Engineer: A phenylalanine flanked by two methionines marks this site on a Bacteroidales polyketide cyclase/dehydrase.

The target is: MQKFESEIKQLSAPQVRVYEKFSDLRNLQALRERLNDPLVQEKMQAALSDEQVAEAKKQLETLTFDADNVTIQSPVGQVTLTVVEREEPKLIKFESAGSPVPLNLWIQIMPSGEGSKLKVTIGAEVNMFMRAMVAKPLKKAADGLANMLSAVAID

The starting minibinder is: SLEFIRFMYRLIGFLVRLLQIVTGFDQEDTARDDLSIDDDVDDDEARRELEEAAESDDFDPETRQYFKEVAESDDAELRRFFRATLLELRAQ

How do they meet?

Analyst: Binder helix 1 lies along a largely hydrophobic surface, while helices 4 and 5 gather around that phenylalanine, target Phe129. Every structure and outcome here is computed rather than measured.

Engineer: Does phenylalanine in place of binder Leu86 undermine what the starting design does well?

Analyst: No, it is predicted to keep pace. Either side chain only grazes target Phe129 from helix 5, so the start remains the running best.

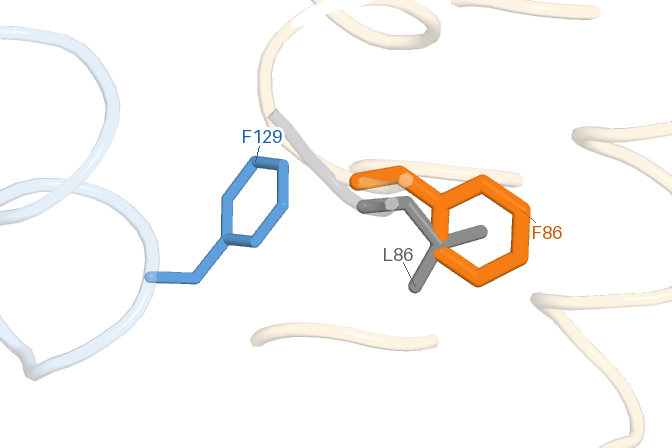
Phenylalanine (orange) in place of binder Leu86 (gray), with target Phe129 (blue). Only one of the repeated predictions is pictured each time, with dashes for its possible hydrogen bonds; only those that persist from model to model count as bonds in the text.

Engineer: Gain, loss or no change from arginine in place of Met8?

Analyst: A predicted loss. This helix 1 methionine rests against target Val101 and Met130. The variant has no reliable pose, but a charge probably suits those nonpolar neighbors poorly.

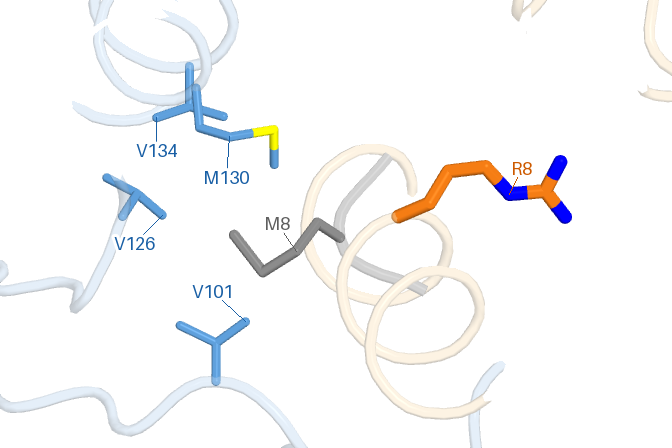
Arginine in place of Met8, overlaid on the earlier pose near target Val101 and Met130.

Engineer: Should proline in place of Glu88 go into affinity maturation?

Analyst: No, it is expected to weaken binding. Glu88 forms a salt bridge with target Lys136. Proline removes the charge and may distort helix 5, though the resulting pose is uncertain.

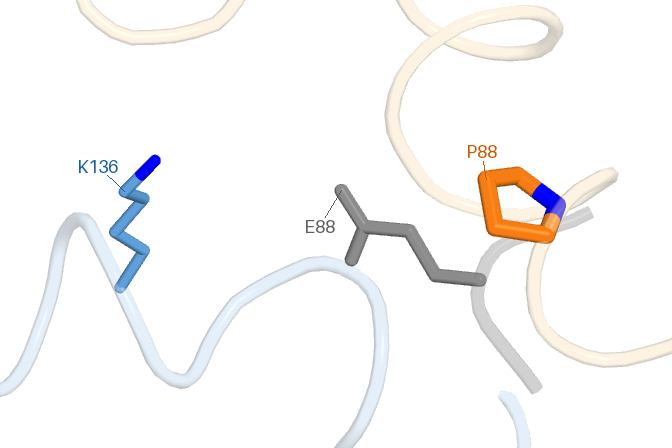
Proline in place of Glu88, with target Lys136.

Engineer: Does leucine in place of Val22 undermine the running best?

Analyst: No, it is predicted to build on it, and it carries forward. At the end of helix 1, leucine keeps valine's contacts with target Leu60 and Met148 and its backbone hydrogen bond to target Arg34. It also reaches target Leu31, suggesting a better-filled hydrophobic pocket, although contacts shift at the helix's other end too.

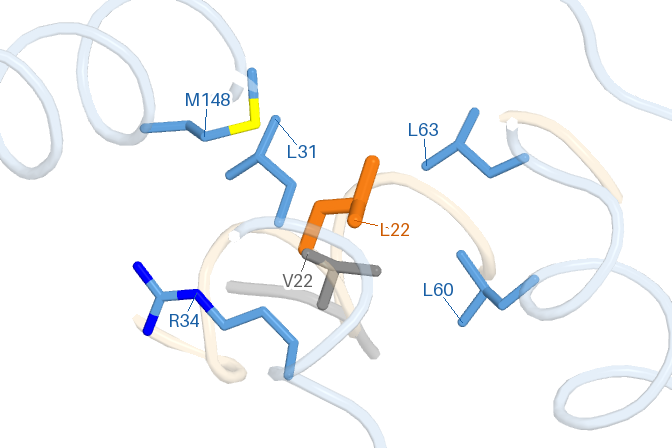
Leucine in place of Val22, among target Leu31, Arg34, Leu60 and Met148.

Engineer: Gain, loss or no change from serine in place of Thr23?

Analyst: No real change in the prediction, so threonine stays. Serine trades contact with target Gly144 for contact with target Met148 and a backbone hydrogen bond to target Arg34, apparently an even exchange.

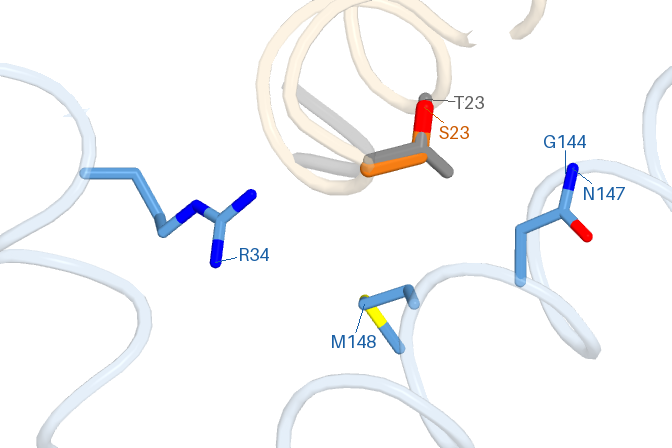
Serine in place of Thr23, with target Arg34, Gly144 and Met148.

Engineer: Should leucine in place of Phe82 go into maturation?

Analyst: Yes, predicted binding improves greatly, making this the running best. Phenylalanine touches target Phe129 and Met133 from helix 5, while leucine keeps only Phe129. Binder Phe4 and Ile12 now meet Met133 as binder Ile5 leaves it, and binder Phe67 meets Phe129. The smaller side chain may let its neighbors settle closer.

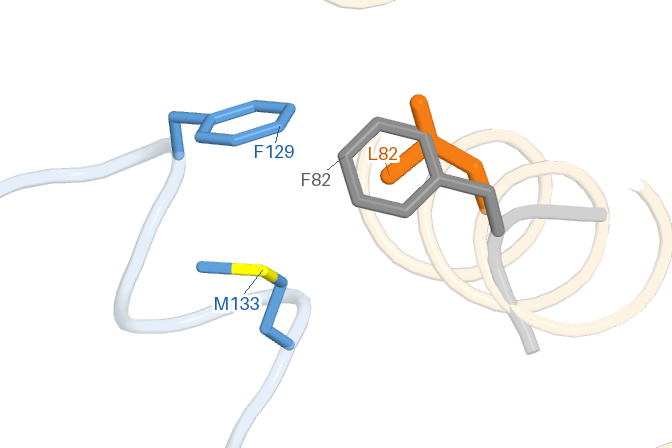
Leucine in place of Phe82, with target Phe129 and Met133.

Engineer: Does tyrosine in place of Leu22 undermine that design?

Analyst: Yes, modelled binding weakens. Tyrosine keeps leucine's contacts, adds packing against target Leu31, Arg34 and Met148, and hydrogen-bonds to the Leu31 backbone. Elsewhere, however, binder Ile12 leaves target Val134, and binder Asp29 loses its salt bridge to target Lys140. Perhaps accommodating the ring displaces the helix.

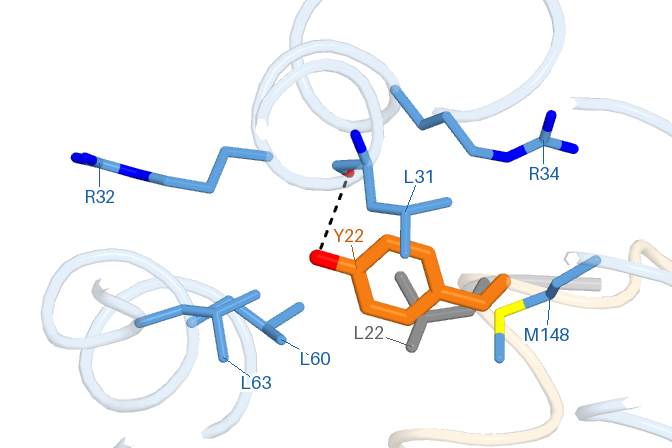
Tyrosine in place of Leu22, among target Leu31, Arg34, Leu60 and Met148.

Engineer: Gain, loss or no change from glutamine in place of Gly24?

Analyst: A large predicted loss. This loop glycine only skims target Lys43, whereas glutamine lies against it and target Val40. But binder Leu22 loses its hydrogen bond and binder Asp29 its salt bridge, so the turn may need glycine's backbone freedom.

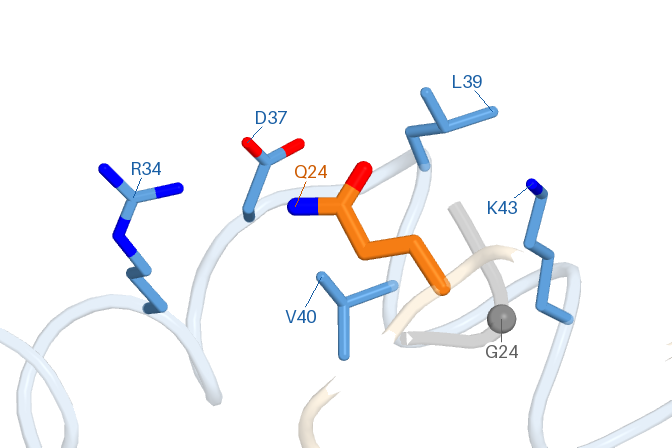
Glutamine in place of Gly24, near target Arg34, Val40 and Lys43.

Engineer: Does tyrosine in place of Phe67 belong in the maturation round?

Analyst: No, expected binding falls sharply. Phenylalanine on helix 4 meets target Phe129, but tyrosine finds no lasting contact, and binder Thr85 and Leu89 lose that ring too. The hydroxyl probably fits this nonpolar cluster badly.

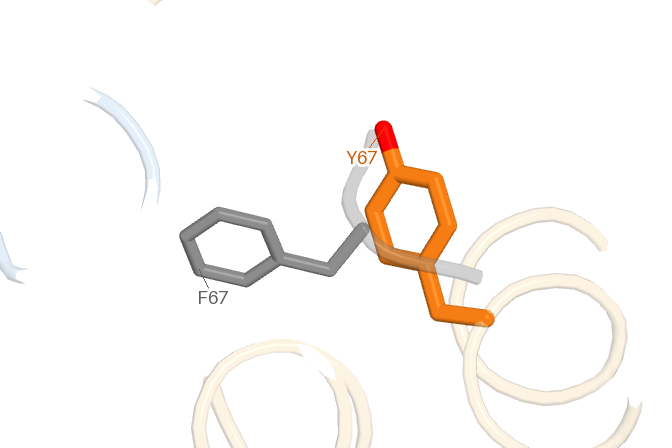
Tyrosine in place of Phe67, with the earlier binder overlaid on the new pose.

Engineer: Does leucine in place of Phe25 undercut the running best?

Analyst: Yes, severely, by the prediction. This loop position exchanges packing against target Val40 for a backbone hydrogen bond to target Lys43, and binder Asp29 loses its salt bridge. The ring may help position the loop.

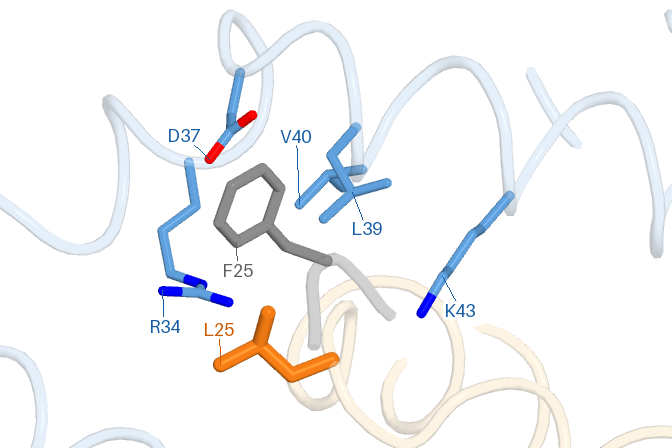
Leucine in place of Phe25, near target Val40 and Lys43.

Engineer: This step combines arginine in place of Phe7, phenylalanine in place of Leu11 and valine in place of Thr85. Gain, loss or no change?

Analyst: Essentially no predicted change, so the set is not adopted. Arginine retains target Val76 but gives up Pro100. Phenylalanine keeps both and adds target Ser99 and Leu103, while valine matches threonine's contacts. Gains and losses may cancel.

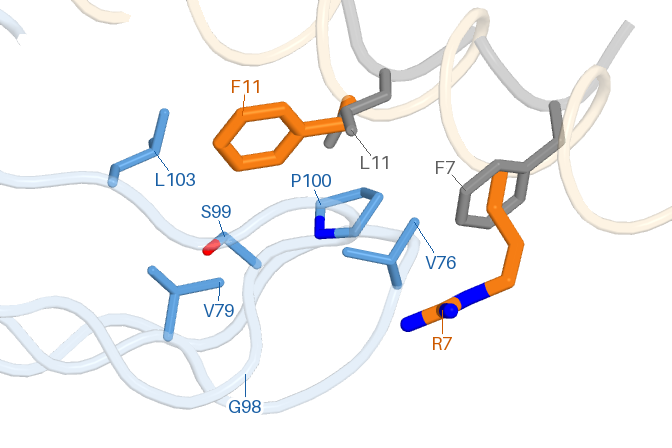
Phenylalanine in place of Leu11 and arginine in place of Phe7, near target Val76, Pro100 and Leu103.

Engineer: Should glycine in place of Ser36 go into maturation?

Analyst: Yes, it boosts predicted binding and joins the running best. Both loop residues merely brush target Lys136, but binder Asp33 gains a backbone hydrogen bond to that lysine. Added flexibility may permit it.

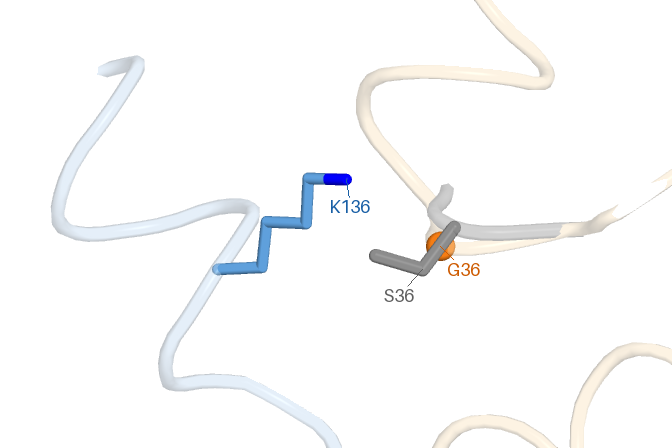
Glycine in place of Ser36, with target Lys136.

Engineer: Do tyrosine in place of Phe14, phenylalanine in place of Tyr66 and leucine in place of Glu88 undermine that design?

Analyst: Yes, computed binding is far weaker. Beforehand, Phe14 touches target Gln59, Ser74 and Pro75, Tyr66 touches target Phe129, and Glu88 touches target Ala132 and Ala135. The variant cannot be placed reliably, and no single substitution can be blamed.

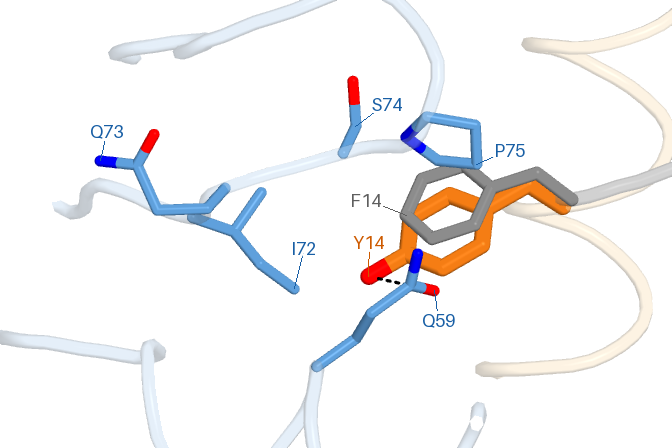
Tyrosine in place of Phe14, near target Gln59, Ser74 and Pro75.

Engineer: Gain, loss or no change from valine in place of Phe7?

Analyst: No appreciable change is predicted, so the running best stands. Valine loses target Pro100 and scarcely reaches target Val76, which suggests the ring is dispensable here.

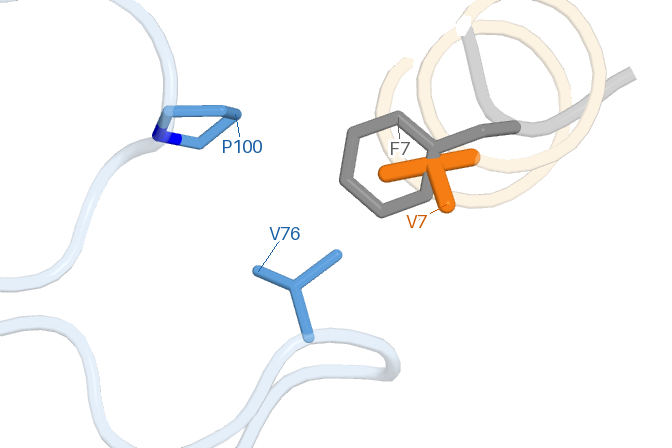
Valine in place of Phe7, with target Val76 and Pro100.

Engineer: Should arginine in place of Phe7, phenylalanine in place of Leu11 and leucine in place of Ile12 go into maturation?

Analyst: Yes, together they improve predicted binding, and all carry forward. Arg7 again keeps only target Val76, and Phe11 adds target Ser99 and Leu103. Leu12 holds target Val134 and Pro137 but releases target Met133, which binder Ile5 picks up. The earlier step with Arg7 and Phe11 also differs at binder positions 36 and 85, so Leu12 cannot take sole credit.

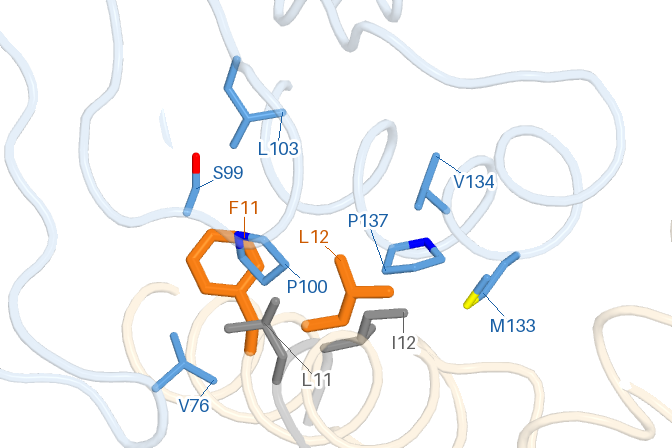
Phenylalanine in place of Leu11 and leucine in place of Ile12, near target Val76, Leu103, Val134 and Pro137.

Engineer: Does asparagine in place of binder Leu35 undermine the running best?

Analyst: Yes, it is predicted to. Leucine on helix 2 rests on target Pro137, while asparagine only grazes target Lys140. Binder Asp29, Asp33 and Asp34 also lose their contacts with target Lys136 or Lys140, so the hydrophobic anchor probably supports these interactions.

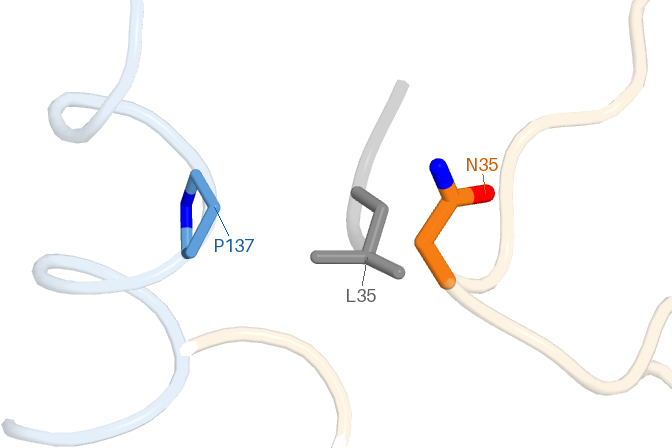
Asparagine in place of binder Leu35, with target Pro137.

Engineer: Gain, loss or no change from tyrosine in place of Ile21, tryptophan in place of Asp34 and tyrosine in place of Phe67?

Analyst: A large predicted loss, with no trustworthy pose. In the running best, Ile21 meets target Met44 and Leu60, Asp34 meets target Lys140, and Phe67 meets target Phe129. Tyr67 is damaging alone and might suffice, leaving the other substitutions' effects unknown.

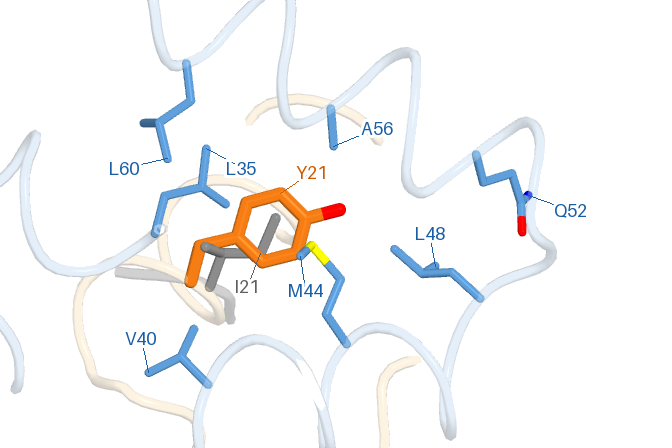
Tyrosine in place of Ile21, near target Met44, Leu48 and Leu60.

Engineer: Which design is best overall?

Analyst: The one carrying Arg7, Phe11, Leu12, Leu22, Gly36 and Leu82, predicted to bind far better than the start.

Its sequence is: SLEFIRRMYRFLGFLVRLLQILTGFDQEDTARDDLGIDDDVDDDEARRELEEAAESDDFDPETRQYFKEVAESDDAELRRFLRATLLELRAQ

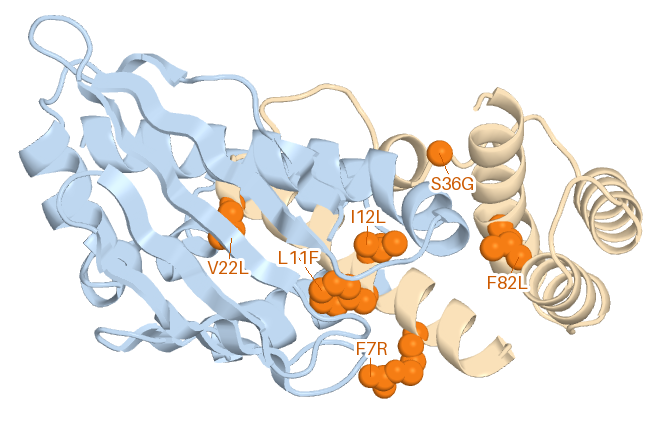
The final complex, with the target pale blue, the binder pale orange and side chains that differ from the start as orange spheres.

Engineer: What does this target want from a binder?

Analyst: The predictions favor a hydrophobic face on helix 1, with methionine at 8, the Phe11 and Leu12 pairing, and leucine over valine or tyrosine at 22. Binder Phe14, Leu18, Leu19 and Ile21 extend that face, while positions 7 and 23 tolerate the alternatives tried. Around target Phe129, they favor phenylalanine at binder 67 and the smaller leucine at 82.

Between those regions, they favor binder glycines at 24 and 36, phenylalanine at 25 and leucine at 35, which seem to keep the binder's aspartates against target Lys136 and Lys140. They disfavor arginine at 8, proline at 88 and added polarity at 35 or 67. Extra local contact, as with binder Tyr22 or Gln24, is best avoided when interactions elsewhere are lost with it.